Mutating a nanobody against a DUF7344 domain-containing protein from Halobacteria

Target sequence: MQSRQPGGPGEVVERWDRVFAALSAEPRRQIVTELMDVAPGEAVSLPEAGTNPALETEPERLQTQLHHHHLPVLADAGLVQWERDPFRAYRGRDFEEVTIVLESLYANVDAMPDRLVRGCRRLEREREQERDDDGGSSGYGVKG

Starting nanobody sequence: EVQLVESGGGLVQAGGSLRLSCVASGIDIAEAVTAWYRQPPGNERDWVATIFNDKIYYADSVKGRFTVSRDNAKNTLYLQMNSLEPEDTATYYCWDNYDRIWGQGTLVTVSS

Co-folded model of the target and the binder:
């Protein structure tokens, strides 16, 4: 069994596990996505950055979940920093670890089944941009 | 201990210019994520600009009017503000993202 030395295989596996755990909930994906759209050091407002407008989510329930679960998960992974007053999030020191995974998914958004894209604001937006960047190519265009 | 100290604020007429400084200690500003924020009277702090890895990012409201620069030998971040408007009136803060440290702020007042 490999030792848990810095930079060793065990540490790499643990970092991947943390990245995927961070991405395993929609509010956490929303926060990361919003932070990708702003400059380093620029805050995003909470709970707004953790919302998906396509979902019916009670605002007070979301705020509680962010405060007690989602933000601690992201912060423990080094991906996001946050503060309570005002309620805001910032990129963490290791933020780039999660951005590379999401960017890789976005690069393949046209190949994703609709059931993985519809209802996810960021993926829908990436799919629209990908089709616009192709200069309106003659494939089947999808509106919406 | 990380400290950020802003200076250079003051009263200026619309259309005028000011240069703000943020002197850092306890960190190496060349390796930091450092930003300018501003807080207009009665409002929350708004992001103005960031420097990270020699890239500079600006809020849309200040592009073309404000310029960020850094002097690594003096461990100092600058904000050159040109074509100032009354809406630029605010207390300006330097922000160190990784250590979550704010400076004490410097007041800029732009009179019409």
């Amino acid at each position: 069994m490999q030792s848990r030395q810095p930079g060793g295989p065990g540490e790499v596996v643990e970092r991947w596990d943390r990245v995927f755990a961070a991405l395993s909930a929609e509010p956490r994906r929303q926060i990361v996505t919003e932070l990708m759209d702003v400059a380093p050091g620029e805050a995003v407002s909470l709970p707004e950055a953790g919302t998906n407008p396509a979902l019916e989510t009670e605002p007070e329930r979301l705020q509680t979940q962010l405060h007690h679960h989602h933000l601690p998960v992201l912060a423990d992974a080094g991906l996001v920093q946050w503060e309570r007053d005002p309620f805001r999030a910032y990129r963490g020191r290791d933020f780039e670890e999660v951005t590379i995974v999401l960017e890789s998914l976005y690069a393949n958004v046209d190949a994703m089944p609709d059931r993985l894209v519809r209802g996810c604001r960021r993926l829908e937006r990436e799919r629209e941009q990908e089709r616009d960047d192709d200069g309106g190519s003659s494939g089947y265009g999808v509106k919406g | 201990e990380v400290q950020l100290v802003e200076s250079g604020g003051g009263l200026v007429q619309a259309g005028g210019s000011l240069r703000l400084s943020c002197v850092a200690s306890g960190i190496d500003i060349a390796e930091a994520v450092t930003a300018w924020y501003r807080q207009p009277p009665g409002n929350e702090r708004d992001w103005v600009a960031t420097i990270f890895n020699d890239k500079i990012y600006y809020a849309d409201s200040v592009k073309g009017r404000f310029t960020v620069s850094r002097d690594n030998a003096k461990n100092t971040l600058y904000l050159q503000m040109n074509s100032l408007e009354p809406e630029d009136t605010a207390t300006y803060y330097c922000w160190d993202n990784y250590d979550r440290i704010w400076g004490q702020g410097t007041l800029v007042t732009v009179s019409s």

The site combines a target loop, A39 to A43, with strand residues Q81 to E83, R88, Y90 and R91, and the neighbouring G92 and R93. Numbering runs sequentially along each chain, not by an antibody scheme. Every structure and outcome here is computed, and none is measured. The starting nanobody is the first running best.

1. What follows from V to L at position 33, Y to I at position 57 and Y to F at position 98? Binder V33 (CDR1) touches target P40, Y57 (CDR2) touches A39 and P40, and Y98 (CDR3) touches R93. Result: Predicted affinity decreases sharply. No reliable complex emerges, and the three effects cannot be separated.

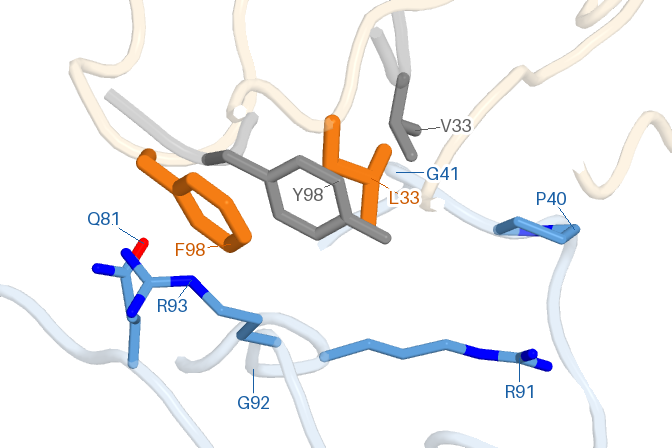
Y to F at position 98 and V to L at position 33 near target P40 and R93, with old side chains gray, new ones orange and target residues blue. Only one of the repeated predictions is pictured each time, with dashes for its possible hydrogen bonds; the text follows the consensus of the predictions, so the two can differ.

2. How about T to A at position 50, F to L at position 52 and W to F at position 95? In CDR2, T50 and F52 contact target P40, and T50 hydrogen-bonds to its backbone. In CDR3, W95 meets target Y90. Result: There is a large decrease in predicted affinity, with no dependable pose. All three side chains shrink, which may leave gaps.

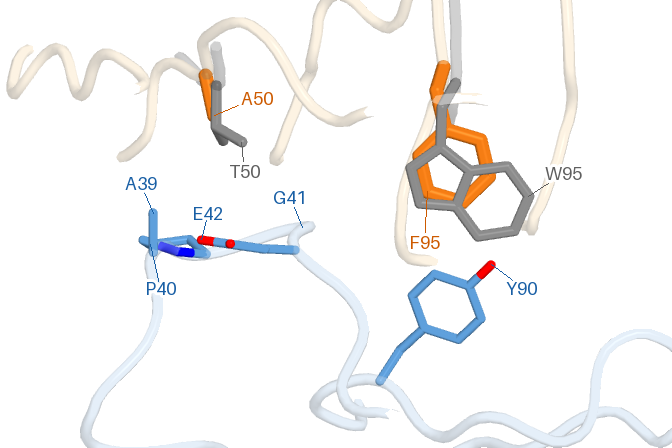
T to A at position 50 and W to F at position 95, with target P40 and Y90.

3. What happens with Y to R at position 57, W to R at position 95 and Y to M at position 98? These aromatics cover target A39 and P40, Y90, and R93, respectively. Result: Predicted affinity decreases steeply, and placement is uncertain. Flexible chains, two of them charged, may substitute poorly for flat rings.

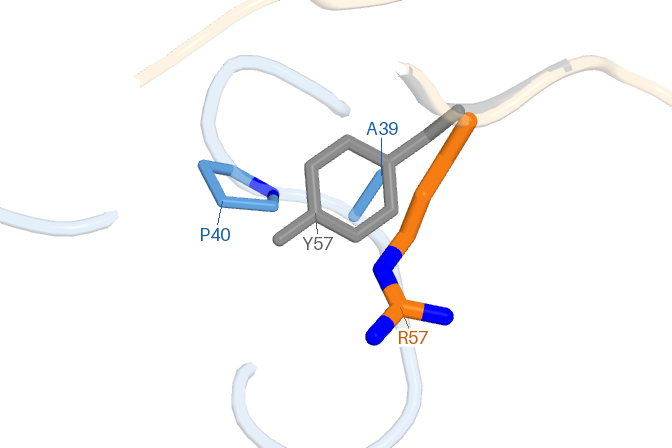
Y to R at position 57, laid onto the earlier pose beside target A39 and P40.

4. What about A to Q at position 35, Y to V at position 57 and W to I at position 95? Binder A35 has no lasting target contact, Y57 touches A39 and P40, and W95 touches Y90. Result: The design shows a major decrease in predicted affinity and no settled pose. Lost aromatic surface or crowding by glutamine could contribute.

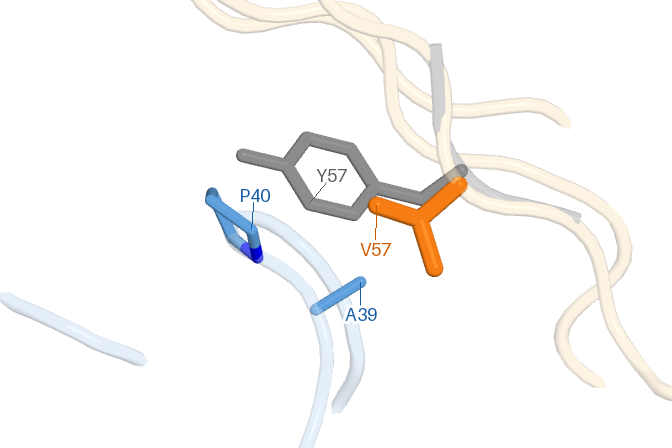
Y to V at position 57, overlaid on the earlier pose near target A39 and P40.

5. What does F to I at position 52 do? The binder's ring rests against target P40. Result: Predicted affinity decreases greatly, leaving no trustworthy pose. Proline stacks well on aromatic faces, which branched isoleucine probably cannot imitate.

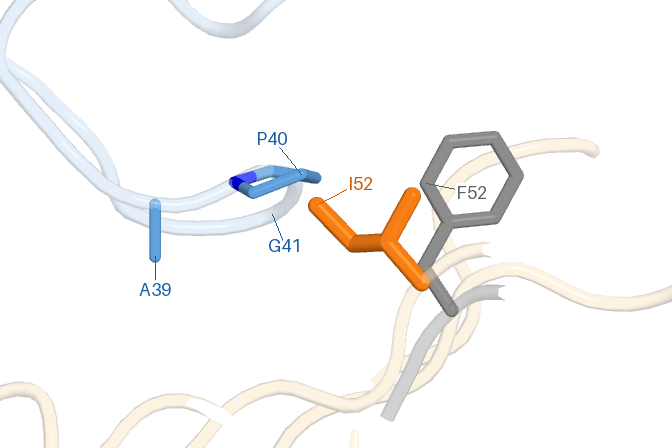
F to I at position 52, laid onto the earlier pose by target P40.

6. How does CDR3 take W to I at position 95, N to S at position 97 and Y to Q at position 98? W95 touches target Y90 and Y98 touches R93. N97 contacts G41 and hydrogen-bonds to Q81 through its own backbone, and also to the backbone of R91. Result: A steep decrease in predicted affinity follows. The pose is unresolved, perhaps because two rings and an amide go together.

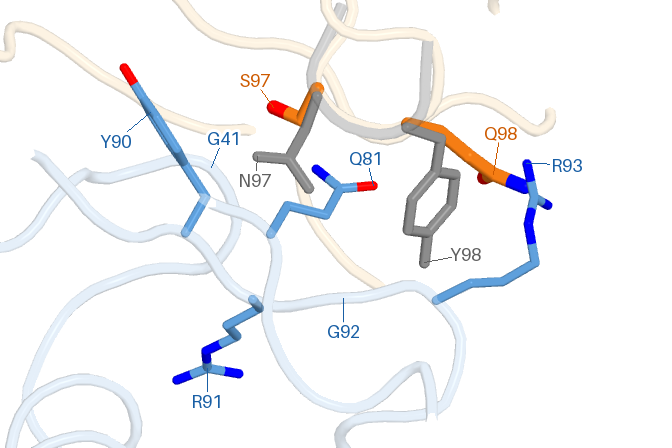
N to S at position 97 and Y to Q at position 98, overlaid on the earlier pose near target Q81, R91 and R93.

7. And W to I at position 95, N to T at position 97 and Y to E at position 98? The originals meet target Y90; G41, Q81 and R91; and R93, respectively. Result: Predicted affinity decreases heavily, and the nanobody shifts. I95 loses Y90, and T97 keeps only G41. E98 bonds to Q81 through its backbone and touches R93 without a salt bridge, apparently too little compensation.

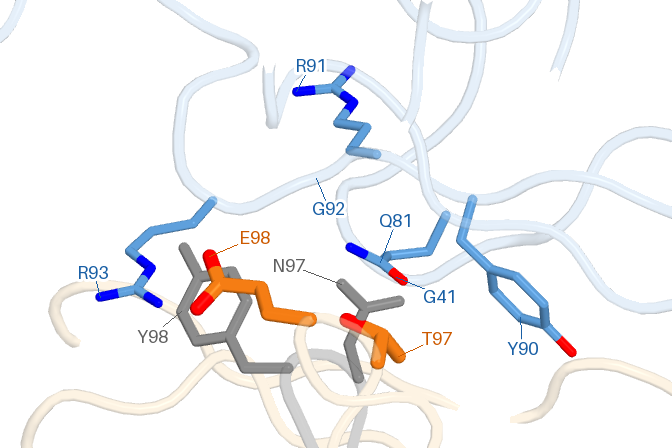
N to T at position 97 and Y to E at position 98, with target G41, Q81 and R93.

8. What comes of Y to H at position 57, N to R at position 97 and R to K at position 100? Y57 touches target A39 and P40, N97 meets G41, Q81 and R91, and R100 (CDR3) touches Q81. Result: Predicted affinity decreases by a wide margin, without a reliable pose. Arginine at 97 may be too long, though nothing isolates it.

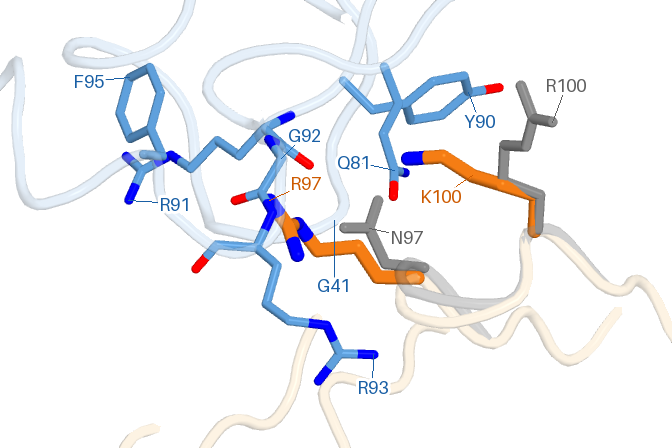
N to R at position 97 and R to K at position 100, laid onto the earlier pose near target Q81 and R91.

9. What is the effect of Y to L at position 98? The tyrosine lies against target R93. Result: The decrease in predicted affinity is large, and the pose becomes doubtful. Arginine stacks well against aromatic rings, so hydrophobicity alone is probably insufficient.

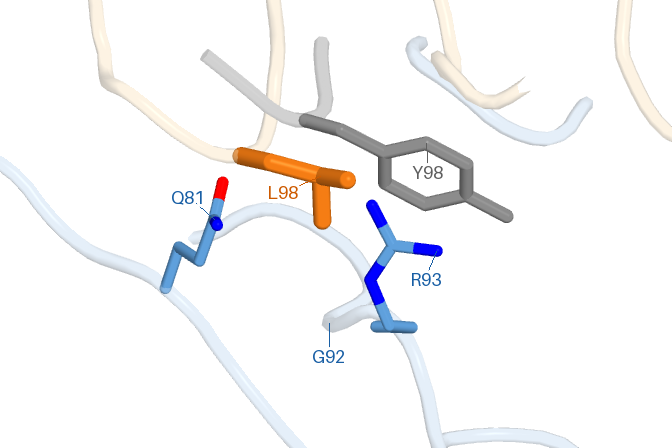
Y to L at position 98, with target G92 and R93.

10. How do Y to W at position 57, N to F at position 97 and Y to T at position 98 fare? Y57 covers target A39 and P40, N97 meets G41, Q81 and R91, and Y98 touches R93. Result: Predicted affinity decreases sharply, with no credible placement. Losing the ring at 98 might suffice, as design 9 suggests.

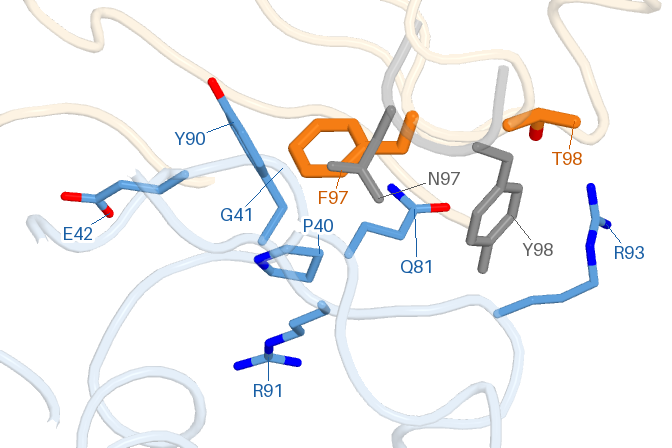
N to F at position 97 and Y to T at position 98, overlaid on the earlier pose near target R91 and R93.

11. What does V to L at position 33 do alone? The valine touches target P40. Result: Predicted affinity increases, making this the running best. L33 keeps P40, while binder N97 loses contact with G41. The contacts do not explain the gain, though the longer chain may fit more snugly. Design 1's decrease therefore probably involves its other mutations.

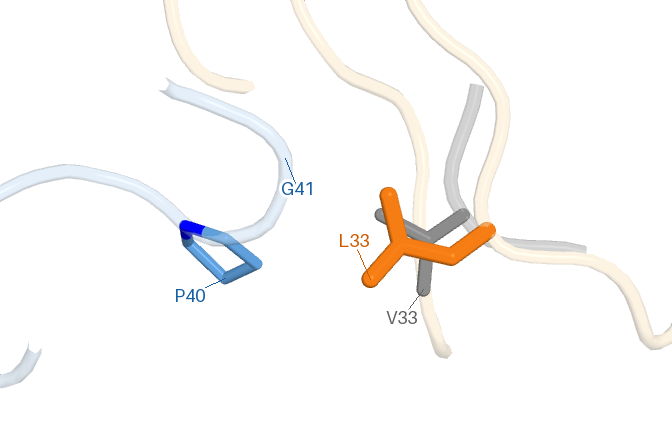
V to L at position 33, with target P40 and G41.

12. With L33 in place, what about T to V at position 50? The threonine touches target P40 and hydrogen-bonds to its backbone. Result: Predicted affinity decreases drastically, and no dependable complex forms. Valine has a similar shape but no hydroxyl, so that bond likely matters.

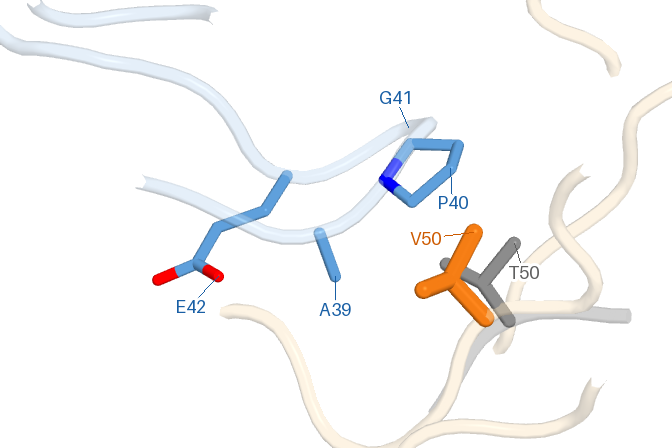
T to V at position 50, laid onto the earlier pose by target P40.

13. What follows from D to T at position 28, Y to W at position 98 and R to M at position 100? Binder D28 (CDR1) has no regular target contact, Y98 now touches G92 and R93, and R100 touches Q81. Result: An increase in predicted affinity carries all three into the running best. T28 stays uninvolved, W98 keeps both partners, and M100 reaches Q81, W82, E83 and Y90. A broader ring and wider nonpolar contact may help, but no mutation earns separate credit.

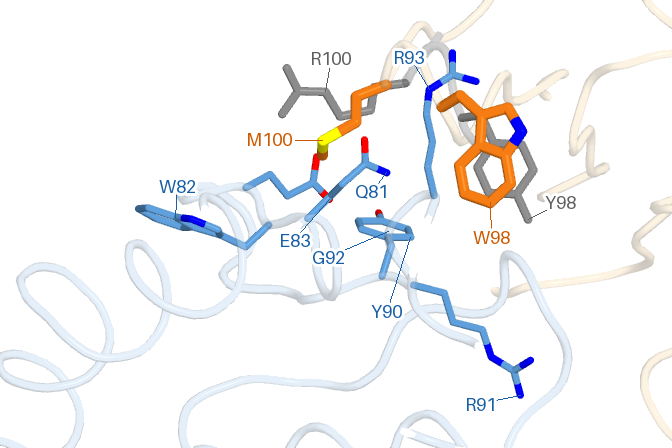
Y to W at position 98 and R to M at position 100, with target Q81 to E83, Y90 and R93.

14. How about T to Y at position 50, F to L at position 52 and Y to H at position 57? All three contact target P40, T50 also bonding to its backbone and Y57 reaching A39. Result: Predicted affinity decreases greatly, and the pose is unclear. Bulk at 50 and a missing ring at 52 could both disturb the fit around the proline.

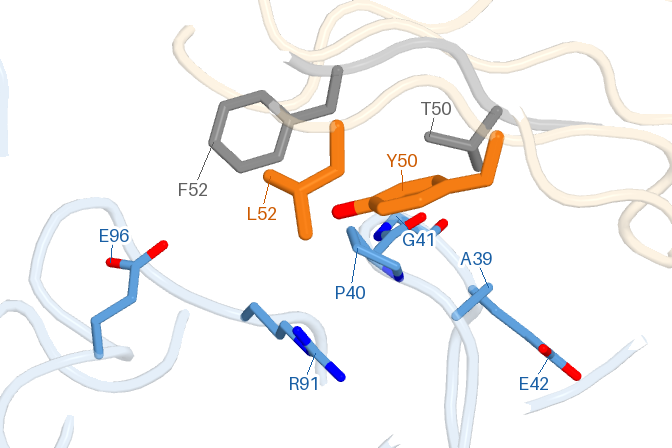
T to Y at position 50 and F to L at position 52, overlaid on the earlier pose around target P40.

15. What happens with N to W at position 97? The asparagine hydrogen-bonds to target Q81 and the R91 backbone. Result: A large decrease in predicted affinity accompanies a shifted pose. W97 touches G41, Q81 and Y90 and keeps the Q81 bond, but loses R91. Binder E44 and W47 gain contacts, while L33 leaves P40 and G41, and Y37 loses its bond to A43. The bulky ring seems to displace the nanobody.

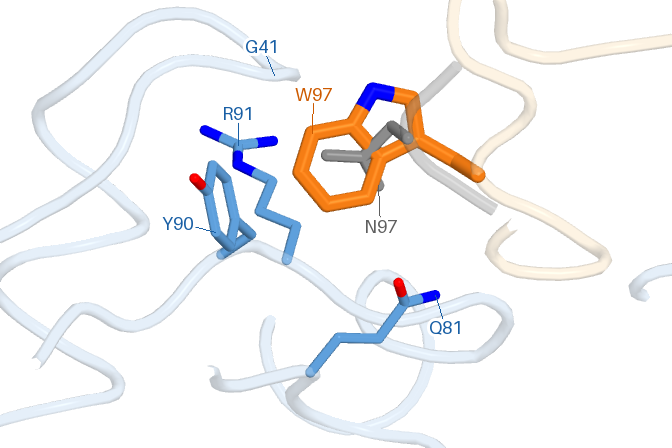
N to W at position 97, with target G41, Q81, Y90 and R91.

16. What does L to E at position 33 bring? The leucine now touches target P40 and G41. Result: Predicted affinity decreases steeply. E33 keeps P40 and hydrogen-bonds to the G41 backbone, which probably cannot repay partly burying a charge.

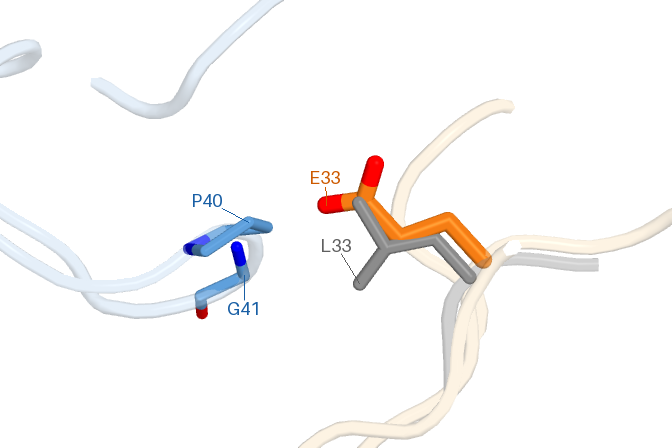
L to E at position 33, with target P40 and G41.

17. And Y to F at position 57? The tyrosine covers target A39 and P40. Result: Predicted affinity is about unchanged, so the running best keeps Y57. F57 retains both contacts, although binder M100 loses E83. The hydroxyl appears dispensable.

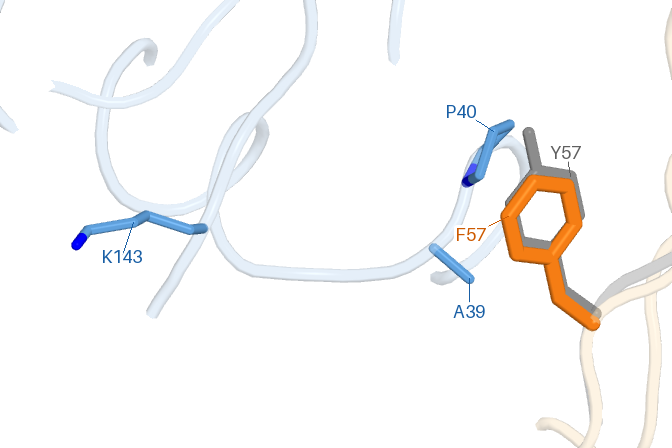
Y to F at position 57, with target A39 and P40.

18. What comes of L to H at position 33, W to M at position 95 and N to Q at position 97? L33 touches target P40 and G41, W95 touches Y90, and N97 bonds to Q81 and R91. Result: Predicted affinity decreases. H33 makes no lasting contact, M95 keeps Y90, and Q97 bonds only to Q81. Binder R45 gains a salt bridge to E83 and W98 a backbone bond to Q81, apparently not enough to offset the losses.

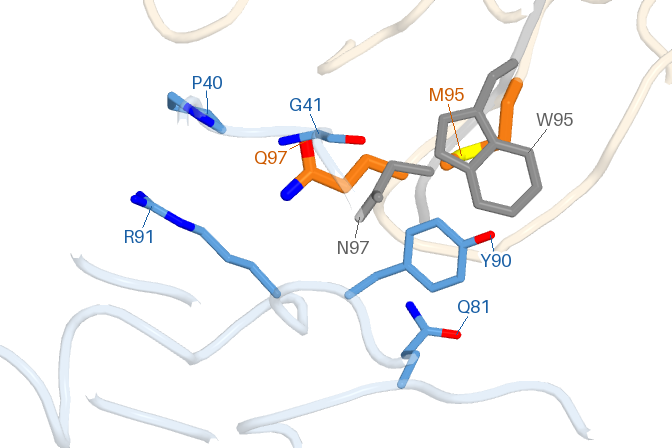
N to Q at position 97 and W to M at position 95, with target Q81, Y90 and R91.

Design 13 is the best overall, carrying T28, L33, W98 and M100. Its modelled interface is confident, and its predicted affinity is far above the start.

Final sequence: EVQLVESGGGLVQAGGSLRLSCVASGITIAEALTAWYRQPPGNERDWVATIFNDKIYYADSVKGRFTVSRDNAKNTLYLQMNSLEPEDTATYYCWDNWDMIWGQGTLVTVSS

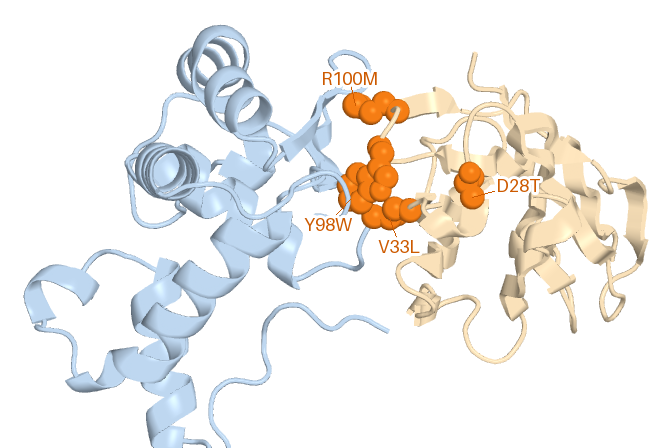
The final complex, with the target pale blue, the binder pale orange and mutated side chains as orange spheres.

The predictions favor surrounding target P40 with binder leucine at 33, a small hydroxyl-bearing threonine at 50, phenylalanine at 52, and tyrosine or phenylalanine at 57. In CDR3 they favor asparagine at 97 for the R91 backbone and an aromatic at 98 against R93. The best design also has W95 against Y90 and M100 across Q81 to E83, though neither is tested alone.

The framework contacts are never mutated: binder Y37 bonds to the backbone of target G41 and A43, W47 covers A39 and E42, and E44 and R45 hold R88. The predictions argue against negative charge at 33, losing the hydroxyl at 50, aliphatic replacements at 52 or 98, and bulk at 97, even when a mutation adds contacts.